Client: A lone tyrosine stands out at this site on large ribosomal subunit protein uL29 from Candidatus Jorgensenbacteria.

The target is: MKKKDLHAYREKPIPEIEKEIRESRARLEVLTFDLAGGKVKNIREVRAVKKTIAQLLTLRQARGGGGEQH

My starting antibody Fv is: VH: QVQLVQSGAEVKKPGSSVKVSCKASGGTFSGYSFSWVRQAPGQGLEWMGGIKLGFGIANYAQKFQGRVTITADESTSTAYMELSSLRSEDTAVYYCARGGLVNFYFEFWGQGTLVTVSS VL: DIQMTQSPSSLSASVGDRVTITCRASQSIRLFLNWYQQKPGKAPKLLIYADGDLASGVPSRFSGSGSGTDFTLTISSLQPEDFATYYCQQSLQVPPTFGQGTKVEIK

This is the structural model for those sequences.
Amino acid sequence: MKKKDLHAYREKPIPEIEKEIRESRARLEVLTFDLAGGKVKNIREVRAVKKTIAQLLTLRQARGGGGEQH
Amino acid sequence: QVQLVQSGAEVKKPGSSVKVSCKASGGTFSGYSFSWVRQAPGQGLEWMGGIKLGFGIANYAQKFQGRVTITADESTSTAYMELSSLRSEDTAVYYCARGGLVNFYFEFWGQGTLVTVSS
Amino acid sequence: DIQMTQSPSSLSASVGDRVTITCRASQSIRLFLNWYQQKPGKAPKLLIYADGDLASGVPSRFSGSGSGTDFTLTISSLQPEDFATYYCQQSLQVPPTFGQGTKVEIK
């Protein structure tokens, strides 16, 4: 996701960040399955979702898994 | 207390276009998807398309491809849907809805905008 | 596209009844099935997220179950405010698709 949108996610509770990680992983599995079946138009979204998963995992770790930064 | 407030009802002639707005307040606008879902009188719900703002990616239902354009203005927290080449079967209530970052589900809904297409 | 079929199309029930509505997907949608309530003249309202969590303000008498292709919405003890039309919707694939709706009427 774009850096400005990532900023909005920094304030979210950890359970909401974890929910978005699960949703994004599921979306990636669907897109990857469709790509294997020949739907090449999904390549741009695959890259965007992979980047989003990485960004969300980094946010979760920076929050210490407990959802608080002091 | 996210609120989605849509533009008012419209009466249109066949062959014309309509543009419906959806202003979000009471929450963040960025990093969500916004969809347009319509409901013809006495009928079920039909997804027309949506924009994933976090990605800048729009998807459209095949039925509406080429007639519908979905955009957003982040400075005003407003999503738009424009439907062209209107026909009488386009008479419906048009809802905007806010979903997730990557998936289209519909957590918050606008009040709906009645669009009537008649000669 | 994934077709969603609800059953029944309508039902009549009394206050206090246990109500069950089913939703069947034309192919596996894993757990990605959401439920909505709609009253006449109103926008739909999310009841249950795909992960099974109740949306904010939704009473605990509502629950969702199922996975794969077969899903169930249950209202454990029907209340007067629960008479409405209910929709299921899959959020796994694009386009997202809705069931045709189930109208719950007072008996």
């Amino acid at each position: 996701m774009k850096k400005k949108d990532l900023h909005a996610y920094r304030e979210k509770p950890i359970p909401e960040i974890e929910k978005e990680i699960r949703e994004s992983r599921a979306r990636l599995e669907v897109l990857t399955f469709d790509l294997a079946g020949g739907k090449v138009k999904n390549i741009r979204e695959v890259r965007a979702v992979k980047k989003t998963i990485a960004q969300l995992l980094t946010l979760r770790q920076a929050r210490g898994g407990g959802g608080e930064q002091h | 207390q996210v609120q989605l407030v849509q533009s008012g009802a419209e009466v249109k002639k066949p062959g014309s276009s309509v543009k419906v707005s959806c202003k979000a307040s009471g929450g963040t606008f960025s990093g969500y998807s916004f969809s347009w879902v319509r409901q013809a009188p006495g009928q079920g719900l039909e997804w027309m398309g949506g924009i994933k703002l976090g990605f800048g990616i729009a998807n459209y239902a095949q039925k509406f491809q080429g007639r519908v354009t979905i955009t957003a203005d982040e400075s005003t927290s407003t999503a738009y849907m424009e439907l062209s080449s209107l026909r009488s079967e386009d008479t419906a209530v048009y809802y905007c809805a806010r979903g997730g970052l990557v998936n289209f589900y519909f957590e918050f809904w606008g009040q709906g905008t009645l669009v009537t297409v008649s000669s | 596209d994934i077709q969603m079929t609800q059953s029944p199309s309508s039902l009549s029930a009394s206050v206090g009844d246990r109500v069950t509505i089913t939703c069947r997907a034309s192919q596996s949608i894993r757990l990605f099935l959401n439920w909505y309530q709609q009253k006449p003249g109103k926008a739909p309202k999310l009841l249950i997220y795909a992960d099974g969590d109740l949306a904010s303000g939704v009473p605990s008498r509502f629950s969702g179950s199922g996975s794969g292709t077969d899903f169930t919405l249950t209202i454990s003890s029907l209340q007067p405010e629960d008479f409405a039309t209910y929709y299921c919707q899959q959020s796994l694939q694009v386009p997202p698709t809705f069931g045709q709706g189930t109208k719950v009427e007072i008996k």

Consultant: Every structure and binding outcome here is computed, not measured. Numbering is sequential along each chain, and residues without a heavy-chain or light-chain label are the target's.

Client: Would heavy-chain G56P+L101Q hurt the binder's grip? The CDR-H2 glycine has no stable contact; the CDR-H3 leucine rests against Met1 and Tyr9, its backbone hydrogen-bonding to Glu20.

Consultant: Yes, predicted binding weakens sharply, and no reliable pose emerges. Glutamine may be too polar for that patch, or proline may distort its loop.

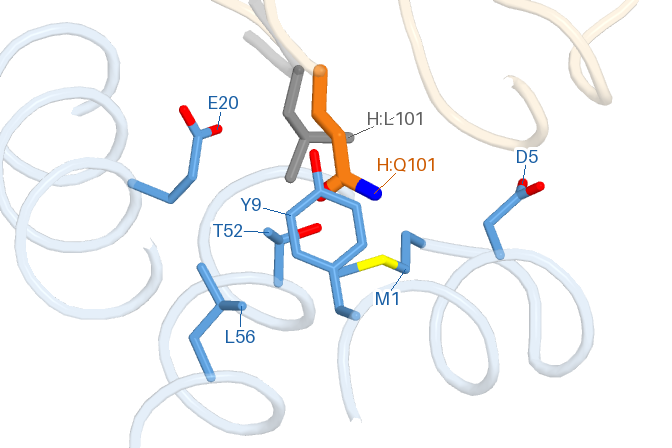
Heavy-chain L101Q overlaid on the earlier pose, old side chain gray and new orange, with target Met1, Tyr9 and Glu20 in blue. In every panel, a dashed line is a polar contact in that particular model; a bond that most other predictions lack is treated as absent in the text.

Client: Does heavy-chain N103Y + light-chain Y49W improve binding? The CDR-H3 asparagine hydrogen-bonds to Glu23; the framework tyrosine lies against Lys19.

Consultant: No, it makes modelled binding worse. Tryptophan keeps the Lys19 contact, while the new tyrosine meets Glu23 and Arg27 and bonds to the latter's backbone. These contacts don't explain the decline.

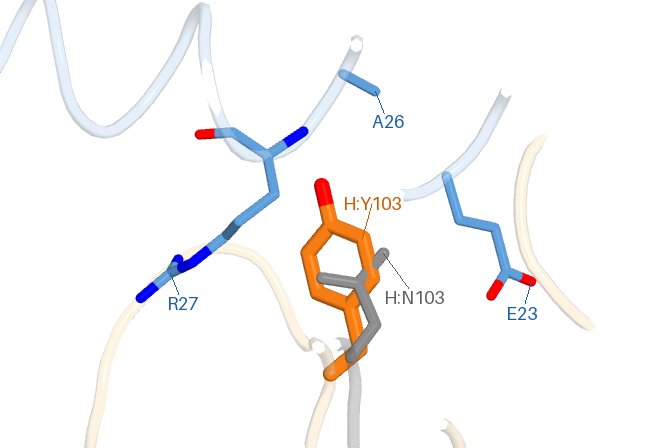
Heavy-chain N103Y with target Glu23, Ala26 and Arg27.

Client: Does heavy-chain G54P+L101D disrupt association? It replaces the same leucine and a CDR-H2 glycine grazing Met1, Lys2 and Asp5.

Consultant: Yes, predicted association is severely disrupted, leaving no dependable pose. Aspartate probably suits neither the hydrophobic patch nor acidic Glu20, though proline could contribute.

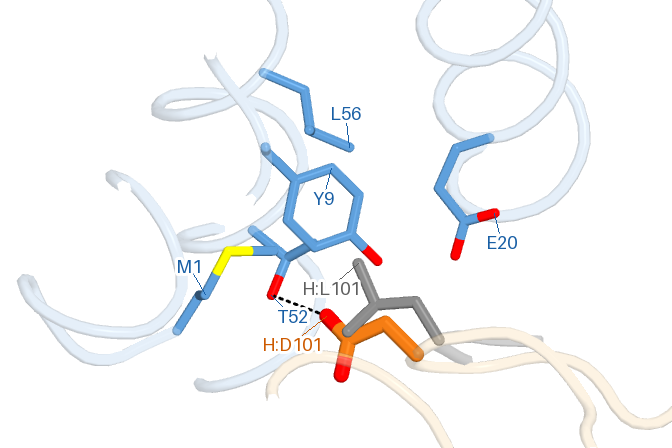
Heavy-chain L101D with target Met1, Tyr9 and Glu20.

Client: Would heavy-chain I57M+L101I loosen the grip? Besides that leucine, it changes a CDR-H2 isoleucine resting on Glu45.

Consultant: No, binding is expected to hold steady. Methionine touches Arg44 and Glu45; the new isoleucine keeps leucine's contacts and adds Leu56. Similar hydrophobic side chains seem tolerated, but the starting design remains the current lead.

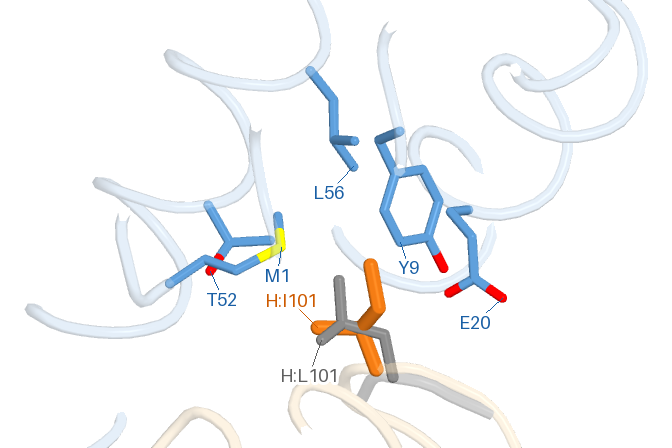
Heavy-chain L101I with target Met1, Tyr9, Glu20 and Leu56.

Client: Does heavy-chain S30G+L101K improve binding? The leucine now changes alongside a CDR-H1 serine that hydrogen-bonds to Asp5.

Consultant: No, computed binding is far worse, with no trustworthy pose. Glycine lacks the bonding hydroxyl, and lysine's charge may fit poorly beside Met1 and Tyr9, even with Glu20 nearby.

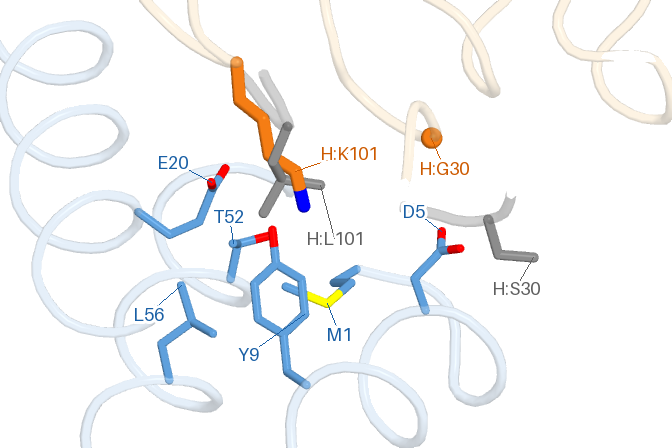
Heavy-chain S30G+L101K with target Met1, Asp5, Tyr9 and Glu20.

Client: Does heavy-chain N103D + light-chain F32V disrupt association? The asparagine bonds to Glu23; the CDR-L1 phenylalanine covers Glu23 and Ala26.

Consultant: Yes, modelled association suffers greatly. Aspartate puts negative charge beside Glu23, and valine only brushes Ala26. Repulsion and lost packing are both plausible causes.

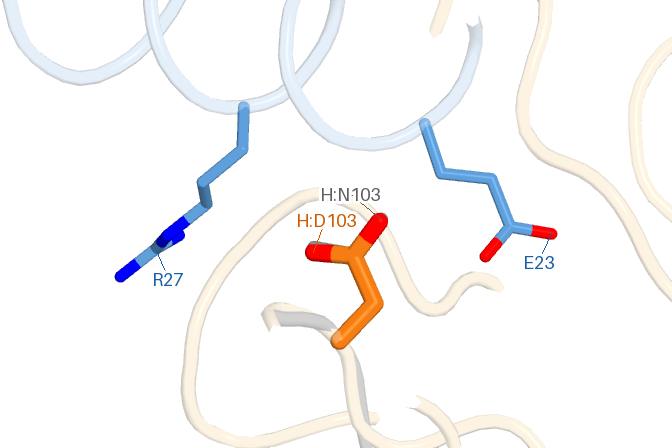
Heavy-chain N103D with target Glu23 and Arg27.

Client: Would heavy-chain Y32E + light-chain V94W hurt the grip? The CDR-H1 tyrosine hydrogen-bonds to Lys12; the CDR-L3 valine skims Arg27.

Consultant: Yes, predicted binding is much weaker, and the pose is uncertain. Glutamate could in principle pair with Lys12, but losing the ring or accommodating tryptophan may cost more.

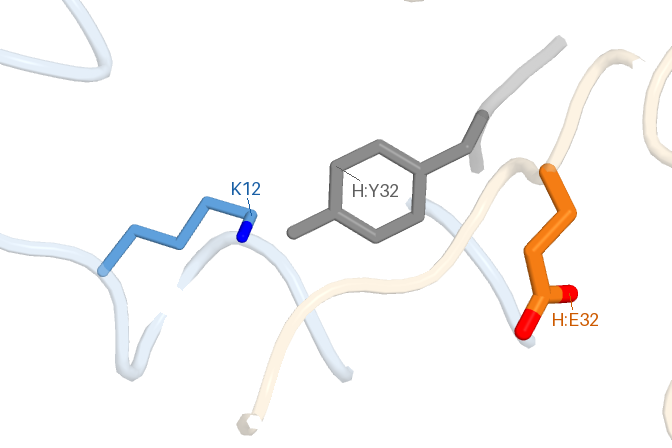
Heavy-chain Y32E with target Lys12.

Client: Does heavy-chain I57Y + light-chain R30Y improve binding? The isoleucine contacts Glu45; the CDR-L1 arginine forms a salt bridge with Glu29.

Consultant: No, computed binding worsens. Both tyrosines make only glancing contact, and heavy-chain Ser30 loses its bond to Asp5. The missing salt bridge probably contributes.

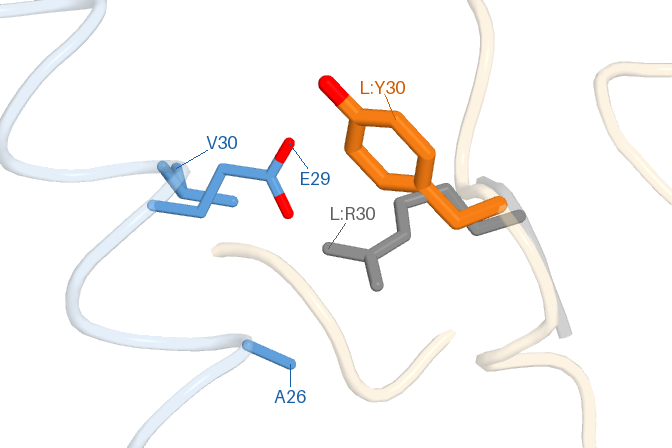
Light-chain R30Y with target Ala26, Glu29 and Val30.

Client: Does heavy-chain S30Y+G31W, in CDR-H1, disrupt association? The serine bonds to Asp5, and the glycine's backbone to Tyr9.

Consultant: Yes, association is predicted to weaken. Tyrosine leans on Asp5, and tryptophan spreads across Met1, Asp5, Leu6, Tyr9 and Leu56. Both hydrogen bonds vanish and heavy-chain Leu101 leaves Met1, losses the added bulk apparently cannot repay.

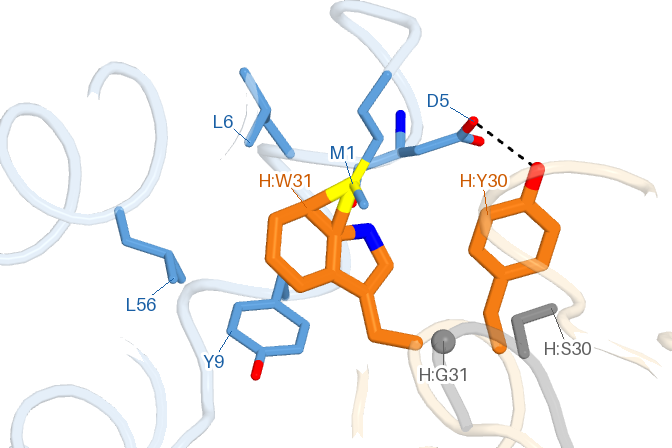
Heavy-chain S30Y+G31W with target Met1, Asp5 and Tyr9.

Client: Would heavy-chain F55L + light-chain V94M weaken the hold? The CDR-H2 phenylalanine sits on Ala48 and Val49; the valine hardly reaches Arg27.

Consultant: Yes, modelled binding drops steeply. Leucine contacts Glu45 and Ala48 but misses Val49, and methionine finds no lasting partner. That hydrophobic patch may need the broader ring.

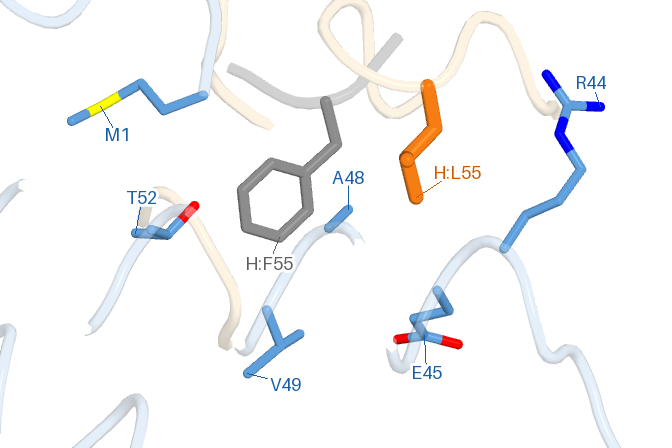
Heavy-chain F55L with target Glu45, Ala48 and Val49.

Client: Does heavy-chain G54A+N103S improve binding? The glycine grazes Met1, Lys2 and Asp5; the asparagine bonds to Glu23.

Consultant: Yes, predicted binding improves, and this becomes the current lead. Alanine grazes the same residues and serine keeps the bond, so these contacts offer no explanation. Alanine might steady its loop, or serine fit more easily; this step cannot separate them.

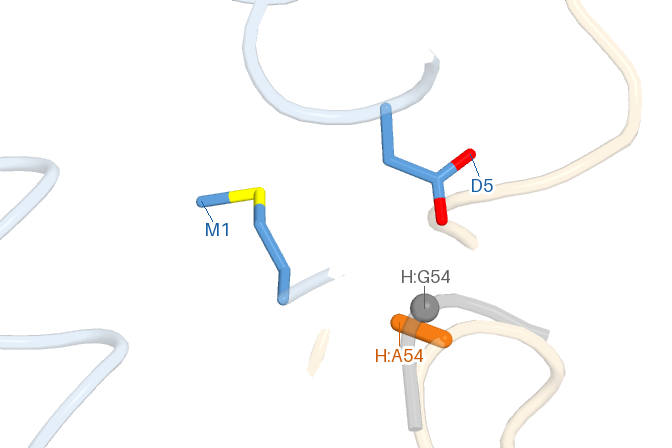
Heavy-chain G54A with target Met1 and Asp5.

Client: Does heavy-chain K52W+G100L disrupt that lead's association? The CDR-H2 lysine pairs with Glu45, close to like-charged Arg27; the CDR-H3 glycine brushes Glu20.

Consultant: Yes, computed association is badly disrupted. Tryptophan lies against Glu45 and leucine against Glu20, while light-chain Tyr49 and heavy-chain Val102 lose Glu23. Hydrophobic bulk seems a poor trade for a salt bridge.

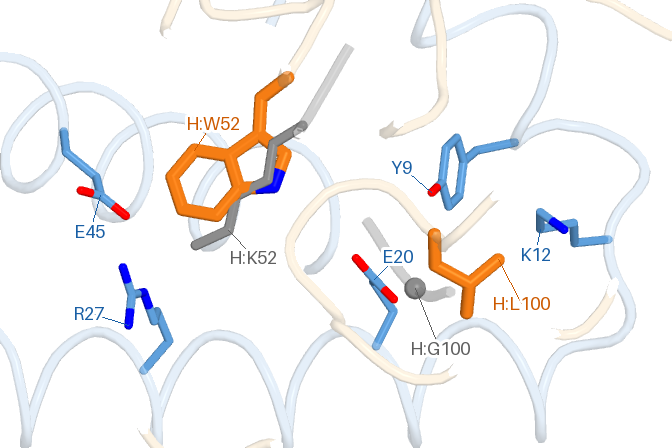
Heavy-chain K52W+G100L with target Glu20, Arg27 and Glu45.

Client: Would heavy-chain K52N + light-chain R30Q hurt the grip? The original residues form salt bridges with Glu45 and Glu29, respectively.

Consultant: Yes, binding is expected to weaken greatly. Asparagine has no stable contact, although glutamine hydrogen-bonds to Glu29. Neutral polar groups apparently cannot replace both positive charges.

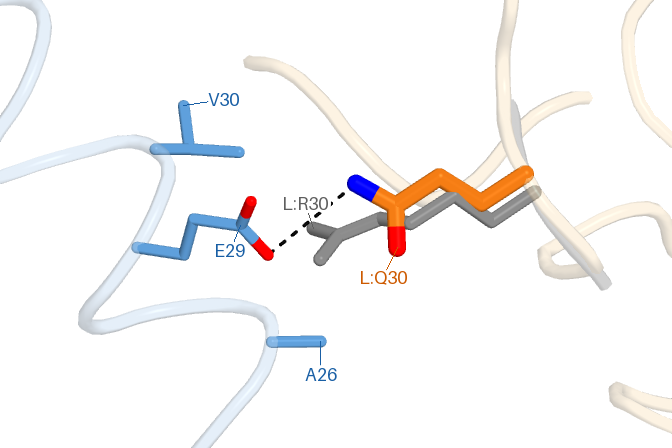
Light-chain R30Q with target Ala26, Glu29 and Val30.

Client: Does heavy-chain F55D+I57E improve binding? The phenylalanine covers Ala48 and Val49, its backbone bonding to Arg44; the isoleucine touches Glu45.

Consultant: No, modelled binding is far worse. Neither new residue holds a contact. Carboxylates probably forfeit the hydrophobic packing and repel Glu45.

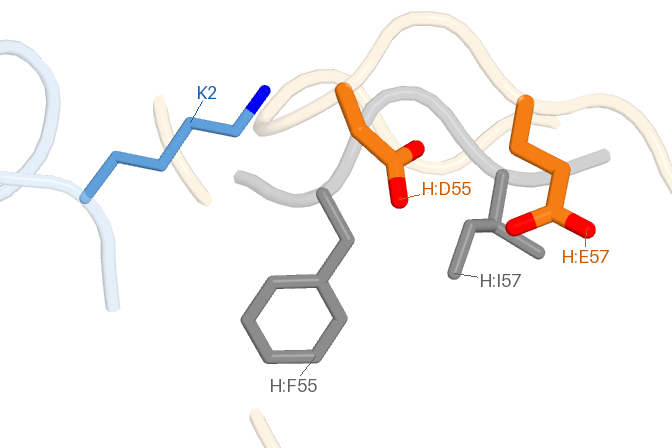
Heavy-chain F55D+I57E with target Lys2, the old binder overlaid on the new pose.

Client: Does heavy-chain Y105L + light-chain Y49K disrupt association? Both tyrosines, in CDR-H3 and the framework respectively, rest on Lys19; the second also packs against and hydrogen-bonds to Glu23.

Consultant: Yes, predicted association weakens. Leucine only skims Glu23, and lysine engages nothing consistently. The rings likely provide useful packing along this target helix.

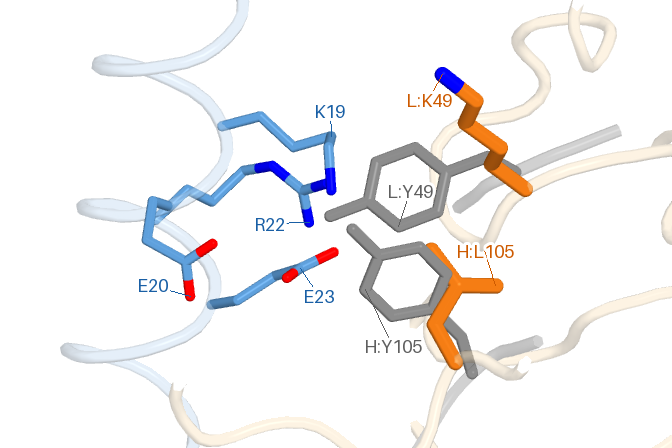
Heavy-chain Y105L + light-chain Y49K with target Lys19 and Glu23.

Client: Would heavy-chain G31I + light-chain Q93R hurt the grip? The glycine's backbone bonds to Asp5 and Tyr9; the CDR-L3 glutamine touches Val30.

Consultant: No, computed binding improves, making this the current lead. Isoleucine nestles against Asp5, Ala8 and Tyr9, while arginine keeps Val30 and adds a salt bridge to Asp34. Either gain may outweigh the losses, which include those backbone bonds and heavy-chain Leu101's packing against Met1 and Tyr9.

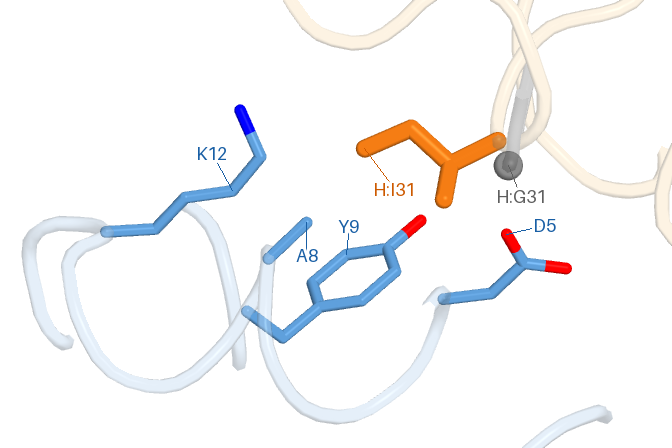
Heavy-chain G31I with target Asp5, Ala8 and Tyr9.

Client: Does heavy-chain L53V + light-chain L31S improve binding? Neither leucine, in CDR-H2 or CDR-L1, contacts the target consistently.

Consultant: No, the prediction is roughly neutral, so neither substitution is kept. The replacements also lack stable contacts, which probably explains it.

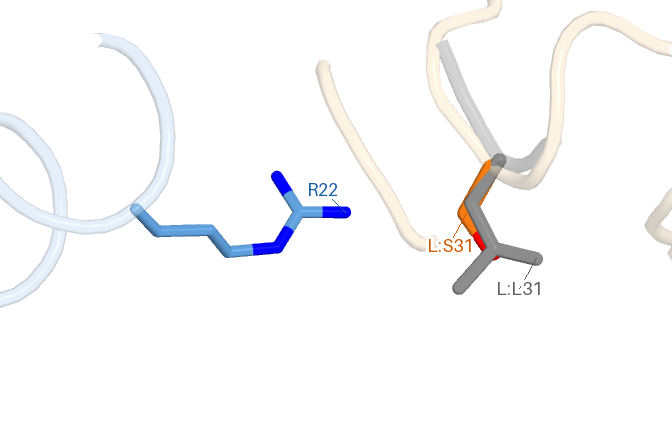
Light-chain L31S with target Arg22.

Client: Does heavy-chain S30A+A54L disrupt association? The serine bonds to Asp5; the alanine lightly touches Met1 and Asp5.

Consultant: Yes, modelled association is strongly disrupted. Leucine presses on Met1, but the new alanine merely brushes Asp5, and heavy-chain framework Glu74 loses its salt bridge to Lys4. The lost polar links, or leucine's bulk, may be responsible.

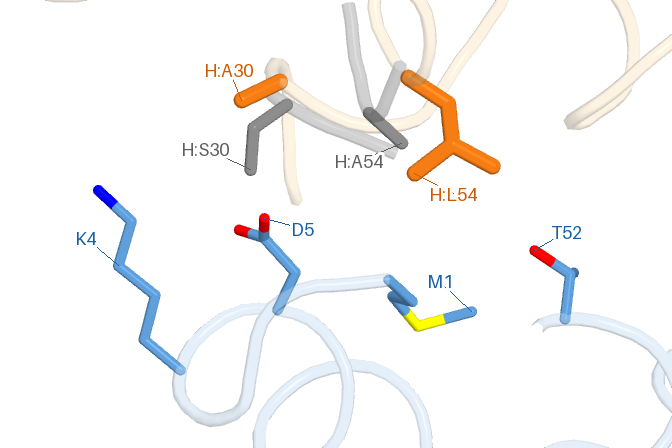
Heavy-chain S30A+A54L with target Met1, Lys4 and Asp5.

Client: Which design comes out best?

Consultant: The one carrying heavy-chain G31I+G54A+N103S and light-chain Q93R, predicted to bind far better than the start, with a confidently modelled interface.

Its sequence is: VH: QVQLVQSGAEVKKPGSSVKVSCKASGGTFSIYSFSWVRQAPGQGLEWMGGIKLAFGIANYAQKFQGRVTITADESTSTAYMELSSLRSEDTAVYYCARGGLVSFYFEFWGQGTLVTVSS VL: DIQMTQSPSSLSASVGDRVTITCRASQSIRLFLNWYQQKPGKAPKLLIYADGDLASGVPSRFSGSGSGTDFTLTISSLQPEDFATYYCQQSLRVPPTFGQGTKVEIK

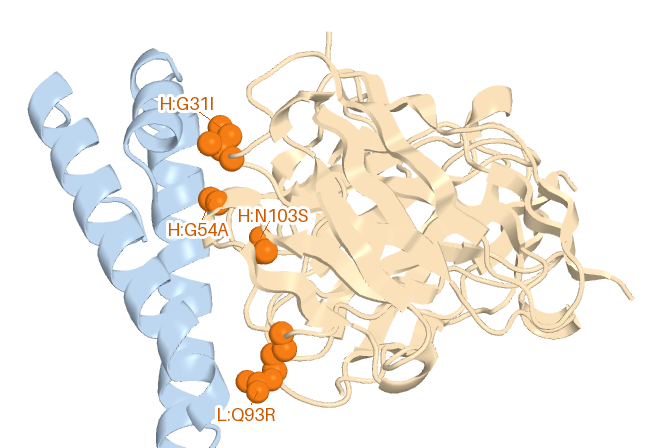
The final complex, target pale blue and binder pale orange, with side chains that differ from the start as orange spheres.

Client: What does this target want from a binder?

Consultant: The predictions favor complementary charges: heavy-chain Lys52 facing Glu45, light-chain Arg30 facing Glu29, light-chain Arg93 facing Asp34, and heavy-chain Glu74 facing Lys4. They favor small hydrogen-bonding side chains at heavy-chain positions 30 and 103, for Asp5 and Glu23.

For packing, they prefer aliphatic residues at heavy-chain positions 31 and 101, near Tyr9 and Glu20, and heavy-chain Phe55 over Ala48 and Val49. Aromatic rings also suit heavy-chain positions 32 and 105 and light-chain positions 32 and 49, along the stretch from Lys12 to Ala26.

They disfavor polar or charged residues at heavy-chain position 101, acids facing Glu23 or Glu45, and bulk gained at the expense of salt bridges. Because every step pairs two substitutions, each single-position preference remains an inference.